Q: The target is a CopY family transcriptional regulator from Actinomycetes.

Target sequence: MRGADQISRQKDLIGTCGAPTKLDSIGRKHGRGRRMLRGLGDLESVVMDRMWSYRRPASVRDVLEDLRQERQIAYTTVMTVMDNLHKKGLLRREQVSRAYLYEATASKEAYTAELMRSTLANGGNRAATLVHFLERLTPEEAEALEAALQVYPPRGRSS

Starting nanobody sequence: QVQLVESGGGLVQAGGSLRLSCAASGFTVSDYNMYWYRQAPGKEREWVAAIRAGDGSTRYADSVKGRFTISRDNAKNTVYLQMNSLKPEDTAVYYCNVLGFRLGEEGENYWGQGTQVTVSA

Here is the predicted structure of the unmutated complex.
């Protein structure tokens, strides 16, 4: 009984702190519940960089052989990572014969923009967060942001 | 709000041509892979063509290679499917598709309403 209690408390602390972004816990207003959103884990990032560089869909084996040039890694590990990326919508897959072929669903720039948006959405008061973000910009970055806003297509939403 | 609206379908004789359009709103078409699918009566929906985010490289199902061309016009935020040398077996409802994502959520497929293509013998 004491060991189970201690293990449960340790798992709560460790599982929450170091885990990848969790799914399914969000059901509240303003986002279908709250999720602890993070960027991609280390291996997920490596896989996505390869997928963004490929000019055609790739199988788990294609990615495995590519990664094995630089690291020891099991087929099932790569398969699990690619399946998780598929569930997140970062990879699409199609069954061709008896194997899945995967491809990135969006550009790296689109993914990066979503990461920025997600961070902003989960940072509390968005207006305050943007003010703090702007205060941290160098003059060069502020000029780039102003230029980007002037060039961005009209924001003529019906709102 | 992501929206896809297909147009350009119709009735055409075998050997003819049609160009389908997919007008997109709520996202930039060059940022995402864009797909054409089709569904013939009594059959499952099948992939036809894709255009890759960024560099715009294209891929085609074997049944349409050499006859169909997917393209996009970024200024109009529109994807096209040029269909040449049409055959009766190309008769189907054609759908435009994109898989969107938001971090912390599962990906969401967006489909247009479809446009009917009918190829008569």
């Amino acid at each position: 009984m004491r060991g189970a209690d201690q293990i449960s408390r340790q798992k709560d602390l460790i599982g929450t702190c170091g885990a990848p972004t969790k799914l399914d816990s969000i059901g509240r207003k303003h986002g279908r519940g709250r999720r602890m959103l993070r960027g991609l884990g280390d291996l997920e990032s490596v896989v996505m960089d390869r997928m963004w560089s490929y000019r055609r869909p790739a199988s788990v084996r294609d990615v495995l052989e590519d990664l094995r040039q630089e690291r020891q890694i099991a087929y099932t590990t790569v398969m699990t990572v690619m399946d998780n990326l598929h569930k997140k919508g970062l990879l699409r897959r199609e069954q061709v014969s008896r194997a899945y072929l995967y491809e990135a669903t969006a550009s790296k720039e689109a993914y990066t923009a979503e990461l920025m948006r997600s961070t902003l959405a989960n940072g509390g008061n968005r207006a305050a967060t943007l003010v703090h973000f702007l205060e941290r910009l160098t003059p060069e970055e502020a000029e780039a942001l102003e230029a980007a806003l002037q060039v961005y297509p009209p924001r003529g939403r019906s709102s | 709000q992501v929206q896809l609206v297909e147009s350009g379908g119709g009735l055409v004789q075998a050997g003819g041509s049609l160009r389908l359009s997919c007008a997109a709103s709520g996202f930039t078409v060059s940022d995402y892979n864009m797909y054409w699918y089709r569904q013939a009566p009594g059959k499952e929906r099948e992939w036809v063509a894709a255009i890759r985010a960024g560099d715009g490289s294209t891929r085609y199902a074997d049944s349409v290679k050499g006859r169909f061309t997917i393209s996009r016009d970024n200024a109009k935020n529109t994807v096209y499917l040029q269909m040449n040398s049409l055959k009766p077996e190309d008769t189907a409802v054609y759908y435009c598709n994109v898989l969107g994502f938001r971090l912390g959520e599962e990906g969401e497929n967006y489909w247009g309403q479809g446009t009917q293509v009918t190829v008569s013998a």

A: All structures and outcomes here are computed predictions, not measurements.

Q: Numbering sequentially along each chain, what does Glu105Gly in the nanobody's CDR3 do?

A: The mutant ranks better and becomes the parent sequence. Glutamate only grazes target Lys88, and glycine grazes Lys87 and Lys88. The binding pose moves, and nanobody Arg102 no longer sits near the similarly charged target Arg117. Relief of that repulsion may help, as may a more flexible loop.

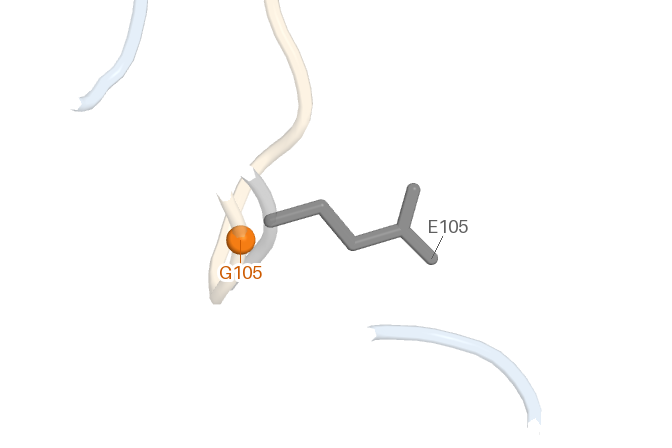
Glu105Gly, with no target residue near enough to draw; close-ups show old side chains in gray, new ones in orange and target residues in blue. The close-ups each come from a single predicted structure, whose polar contacts are dashed; the text counts only contacts that most of the models share.

Q: With Gly105 in place, how does Phe101Val in CDR3 fare?

A: It scores below the parent sequence. The phenylalanine ring nestles against target Gly89, Leu90, Ala106, Tyr111 and Glu114, while valine makes no lasting contact. The nanobody also repositions, and its Leu103 loses target Leu115. Valine is hydrophobic too, but probably too short to fill this site.

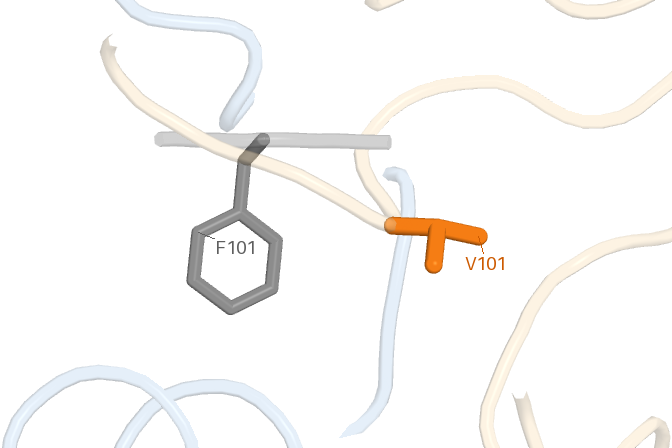
Phe101Val, with the old binder overlaid on the new pose and no target residue in range.

Q: What about Gly107Gln, further along that loop?

A: The modelled interface deteriorates. Nanobody Gly107 hydrogen-bonds backbone to backbone with target Lys87 and Lys88. Glutamine trades this for a bond to the backbone of target His86. Such close approach between main chains may be easiest without a side chain.

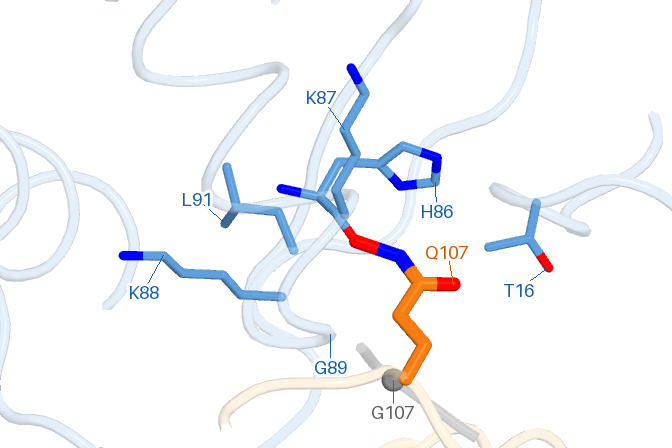
Gly107Gln overlaid near target His86, Lys87, Lys88 and Gly89.

Q: And Gly105Asp in the nanobody?

A: This mutant underperforms in silico. Where glycine only brushes the target, aspartate forms a salt bridge with target Lys29. However, nanobody Arg102 is again near target Arg117, nanobody Gly107 loses its backbone bond to target Lys87, and nanobody Asn33 stops resting against target Thr105. The new ion pair apparently cannot offset the rearrangement.

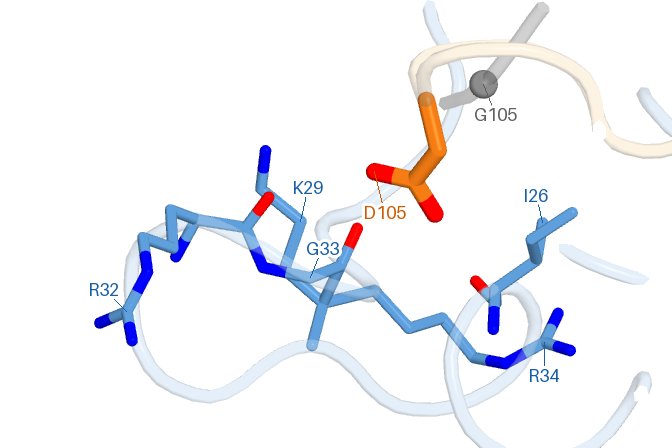
Gly105Asp with target Ile26, Lys29, Arg32, Gly33 and Arg34.

Q: What does a positive charge do there, with Gly105Arg?

A: It ranks worse. Arginine merely skims target Ser25, Lys87 and Lys88, adding little to glycine's contacts, and nanobody Glu106 ends up near another acid, target Asp24. Since glycine beats glutamate, aspartate and arginine, this position seems to benefit more from flexibility or small size than from either charge.

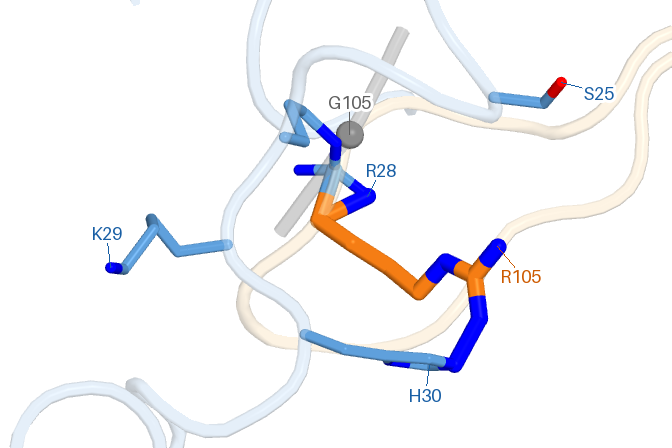
Gly105Arg with target Ser25, Arg28, Lys29 and His30.

Q: How does the nanobody respond to Phe101Asp?

A: The mutant scores far below the parent sequence. It cannot be placed reliably on the target, so its contacts are unknown. Aspartate removes the ring and would put a negative charge beside target Leu90, Tyr111 and the acidic Glu114, a plausible reason for so large a drop.

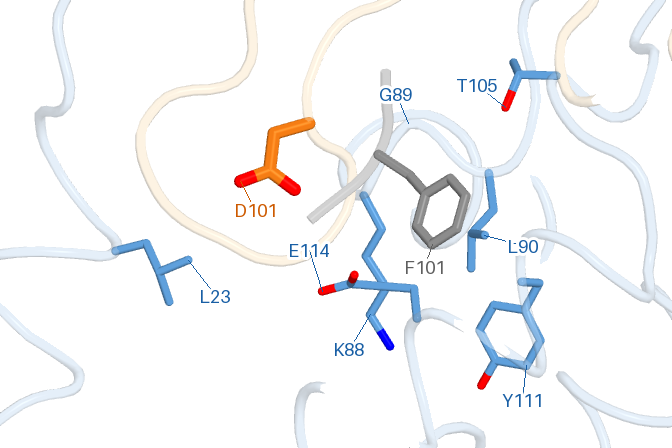
Phe101Asp laid onto the earlier pose, near target Leu90, Tyr111 and Glu114.

Q: What comes of Val98Ile, near the start of CDR3?

A: It ranks about level, and the parent sequence keeps valine. Both residues make only glancing contact with target Arg92, so the extra methylene seems to have little to engage.

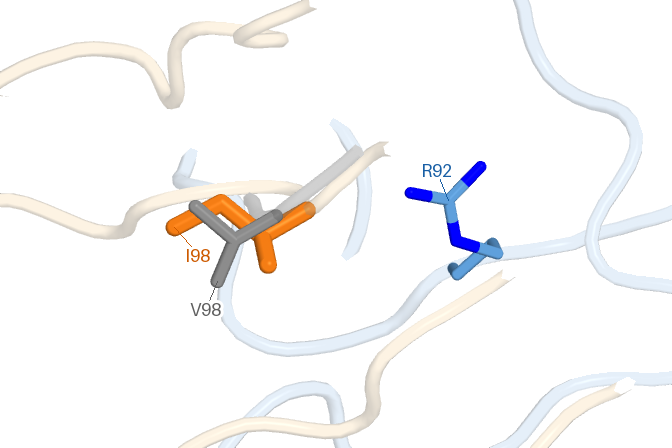
Val98Ile beside target Arg92.

Q: What happens with Leu103Asn in CDR3?

A: The mutant is inferior by the score. Leucine lies against Tyr111, Glu114 and Leu115 on a target helix. Asparagine still touches the latter two and hydrogen-bonds to target Ser118 and, through its backbone, Glu114, but it loses Tyr111. Nanobody Tyr35 also loses its bond to target Arg92. This patch appears to prefer nonpolar packing to added hydrogen bonds.

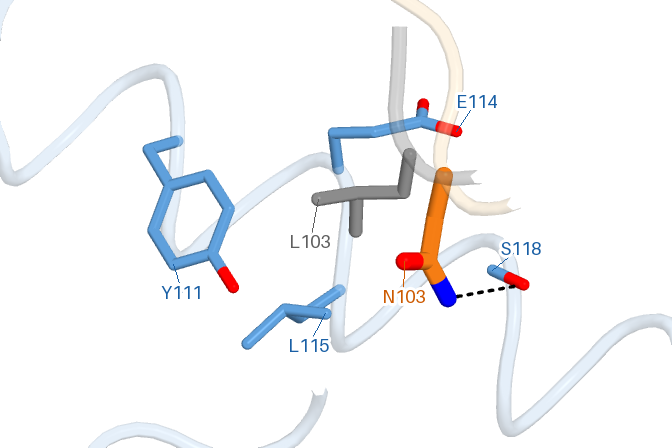
Leu103Asn with target Tyr111, Glu114, Leu115 and Ser118.

Q: Turning to CDR1, what is the effect of Tyr35Val?

A: The modelled interface deteriorates. Tyrosine leans on target Arg92 and hydrogen-bonds to both it and target Glu103, which lie in strands. Valine has neither the reach nor the hydroxyl, and keeps no consistent contact.

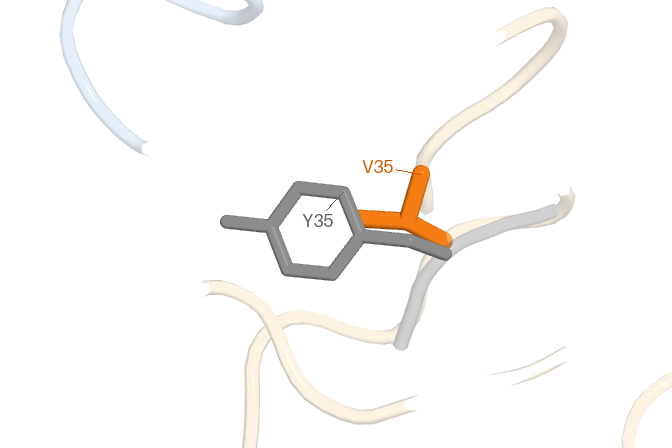
Tyr35Val, with the old binder overlaid on the new pose and no target residue in range.

Q: And Arg59Ala in CDR2?

A: It scores below the parent sequence. Arginine rests against target Pro57 and forms a salt bridge with target Glu103, and alanine does neither. Nanobody Arg52 takes over the salt bridge but gives up its bonds to the backbone of target Trp52 and Tyr54, while nanobody Tyr35 loses its bond to that glutamate. One arginine seemingly cannot fill both roles.

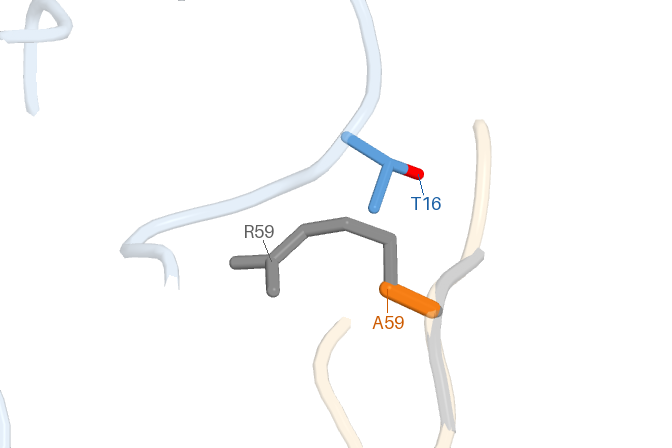
Arg59Ala overlaid near target Thr16.

Q: What if the nanobody carries Arg52Glu?

A: That mutant ranks worse. Arginine donates hydrogen bonds to the backbone of target Trp52 and Tyr54. A glutamate side chain cannot do this, and it sits near the negative target Glu103, so lost bonds and repulsion probably both contribute.

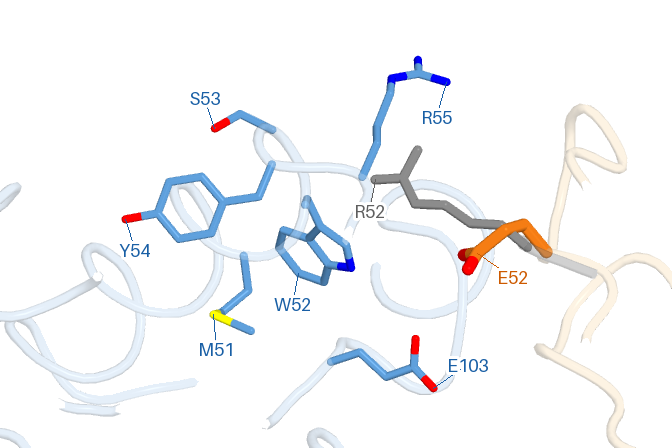
Arg52Glu with target Trp52, Tyr54, Arg55 and Glu103.

Q: How does Tyr32Asn in CDR1 compare?

A: It underperforms in silico by a wide margin. Tyrosine presses against target Ala106, whereas asparagine only brushes target Thr105 and Ala106. That modest loss hardly explains the size of the drop. The ring may also support the nanobody's loop conformation, though that is conjecture.

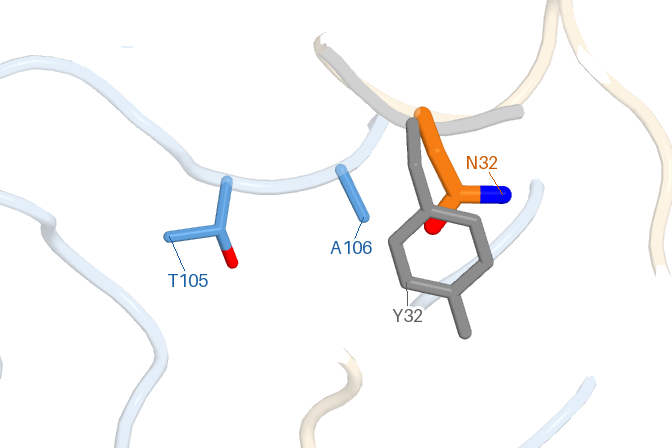
Tyr32Asn with target Thr105 and Ala106.

Q: What does Leu99Phe do in CDR3?

A: The ranking is essentially unchanged, so leucine stays. Phenylalanine retains leucine's contacts with target Gly89, Arg92 and Thr105 and extends to His86 and Leu91, but nanobody Asn33 loses its packing with target Thr105. The gain and loss may cancel, and either hydrophobic residue seems acceptable.

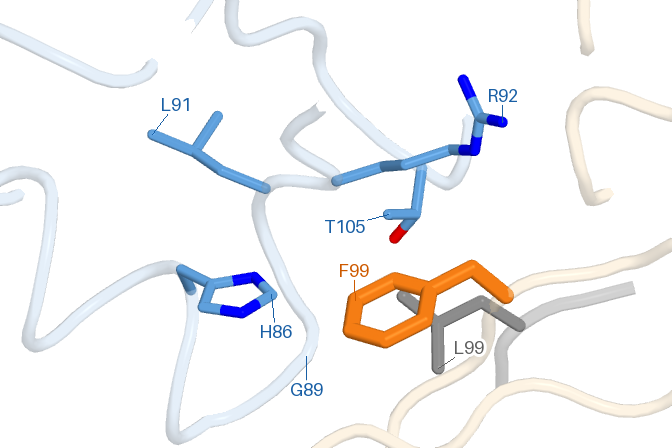
Leu99Phe with target His86, Gly89, Leu91, Arg92 and Thr105.

Q: And Asn109Arg, late in CDR3?

A: This mutant is inferior by the score. Asparagine touches target Gln10 and hydrogen-bonds to target Arg92. Arginine loses both interactions and brings its positive charge close to that of Arg92, which likely suits a hydrogen-bond acceptor better.

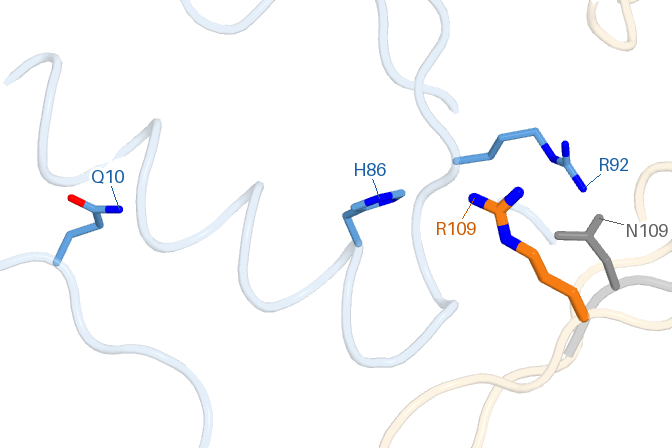
Asn109Arg with target Gln10, His86 and Arg92.

Q: Where does Leu103Arg leave the nanobody?

A: It ranks worse than the parent sequence. Leucine's packing with target Tyr111, Glu114 and Leu115 gives way to backbone bonds with target Met36 and Leu37, and the new charge lies near target Arg117. Nanobody Tyr35 again loses its bond to target Arg92. As with asparagine, a polar residue seems a poor substitute on this helix.

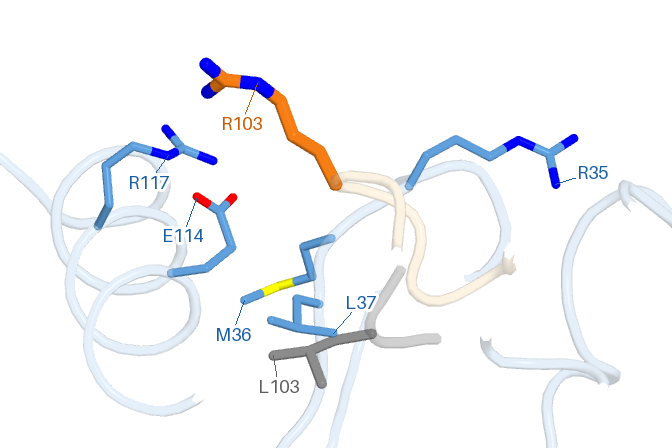
Leu103Arg overlaid near target Met36, Leu37, Glu114 and Arg117.

Q: What is the result of Gly100Ile in CDR3?

A: The modelled interface improves, and this mutant becomes the parent sequence. Glycine grazes target Gly89, and isoleucine has no persistent target contact, so direct interactions do not explain the gain. The pose changes, and the branched side chain might stiffen the loop between nanobody Leu99 and Phe101.

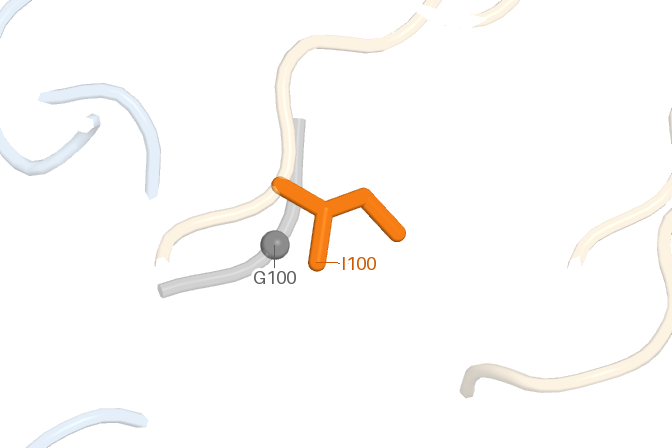
Gly100Ile, with no target residue close enough to show.

Q: With Gly105 and Ile100 in the nanobody, how does Asp31Leu in CDR1 fare?

A: It scores below the new parent sequence. Both residues bond backbone to backbone with target Ser107 and lie against target Ala110, so the local contacts offer no explanation. The pose adjusts and nanobody Leu103 loses target Tyr111, which may point to an indirect cost.

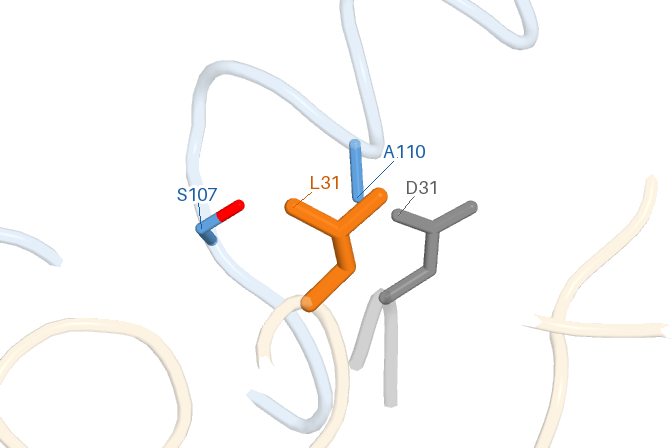
Asp31Leu with target Ser107 and Ala110.

Q: What about Glu108Tyr in CDR3?

A: The mutant performs about the same in silico and is not carried forward. Neither residue holds a stable contact with the target, which may be why exchanging a charge for a ring matters so little.

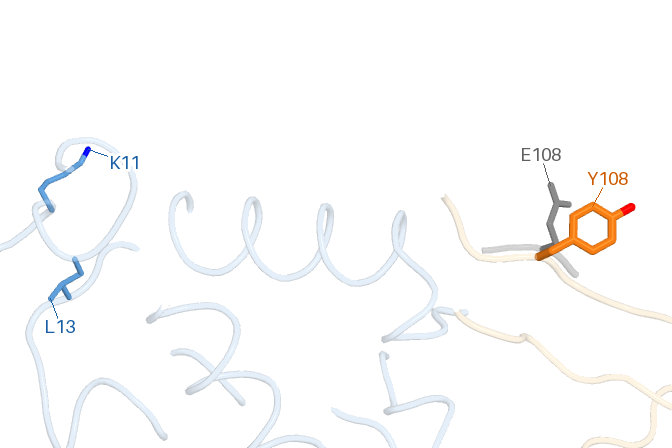
Glu108Tyr near target Lys11 and Leu13.

Q: Which design is best overall?

A: The one combining Glu105Gly and Gly100Ile. It ranks far better than the starting nanobody, and its interface is predicted with moderate confidence. Both mutations probably act through loop shape, since neither new residue grips the target.

Final nanobody sequence: QVQLVESGGGLVQAGGSLRLSCAASGFTVSDYNMYWYRQAPGKEREWVAAIRAGDGSTRYADSVKGRFTISRDNAKNTVYLQMNSLKPEDTAVYYCNVLIFRLGGEGENYWGQGTQVTVSA

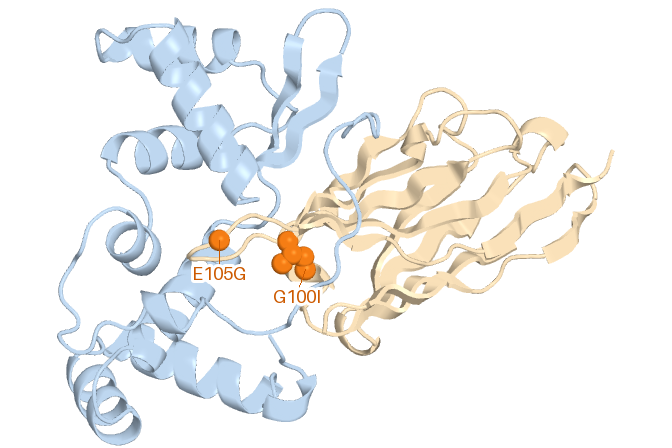
The final complex, with the target in pale blue, the binder in pale orange and side chains that differ from the start as orange spheres.

Q: What does this target want from a binder?

A: The predictions favor a large aromatic residue at nanobody position 101, against target Leu90, Ala106 and Tyr111, and leucine at 103, along the helix bearing Tyr111 and Leu115. Nanobody position 99 accepts leucine or phenylalanine, while tyrosine at 32 is strongly preferred to asparagine.

On the polar side, they favor nanobody Tyr35 for hydrogen bonding, Arg59 to pair with target Glu103, Arg52 to bond with the target backbone, and Asn109 over arginine near target Arg92. Elsewhere in the nanobody, they prefer glycine at 105 and 107, isoleucine at 100 and aspartate at 31.

They disfavor shrinking the aromatic residues, making the hydrophobic anchors polar, and placing like charges beside target Arg92, Glu103 or Arg117. A new salt bridge or hydrogen bond does not appear to pay when it displaces existing packing or backbone bonds.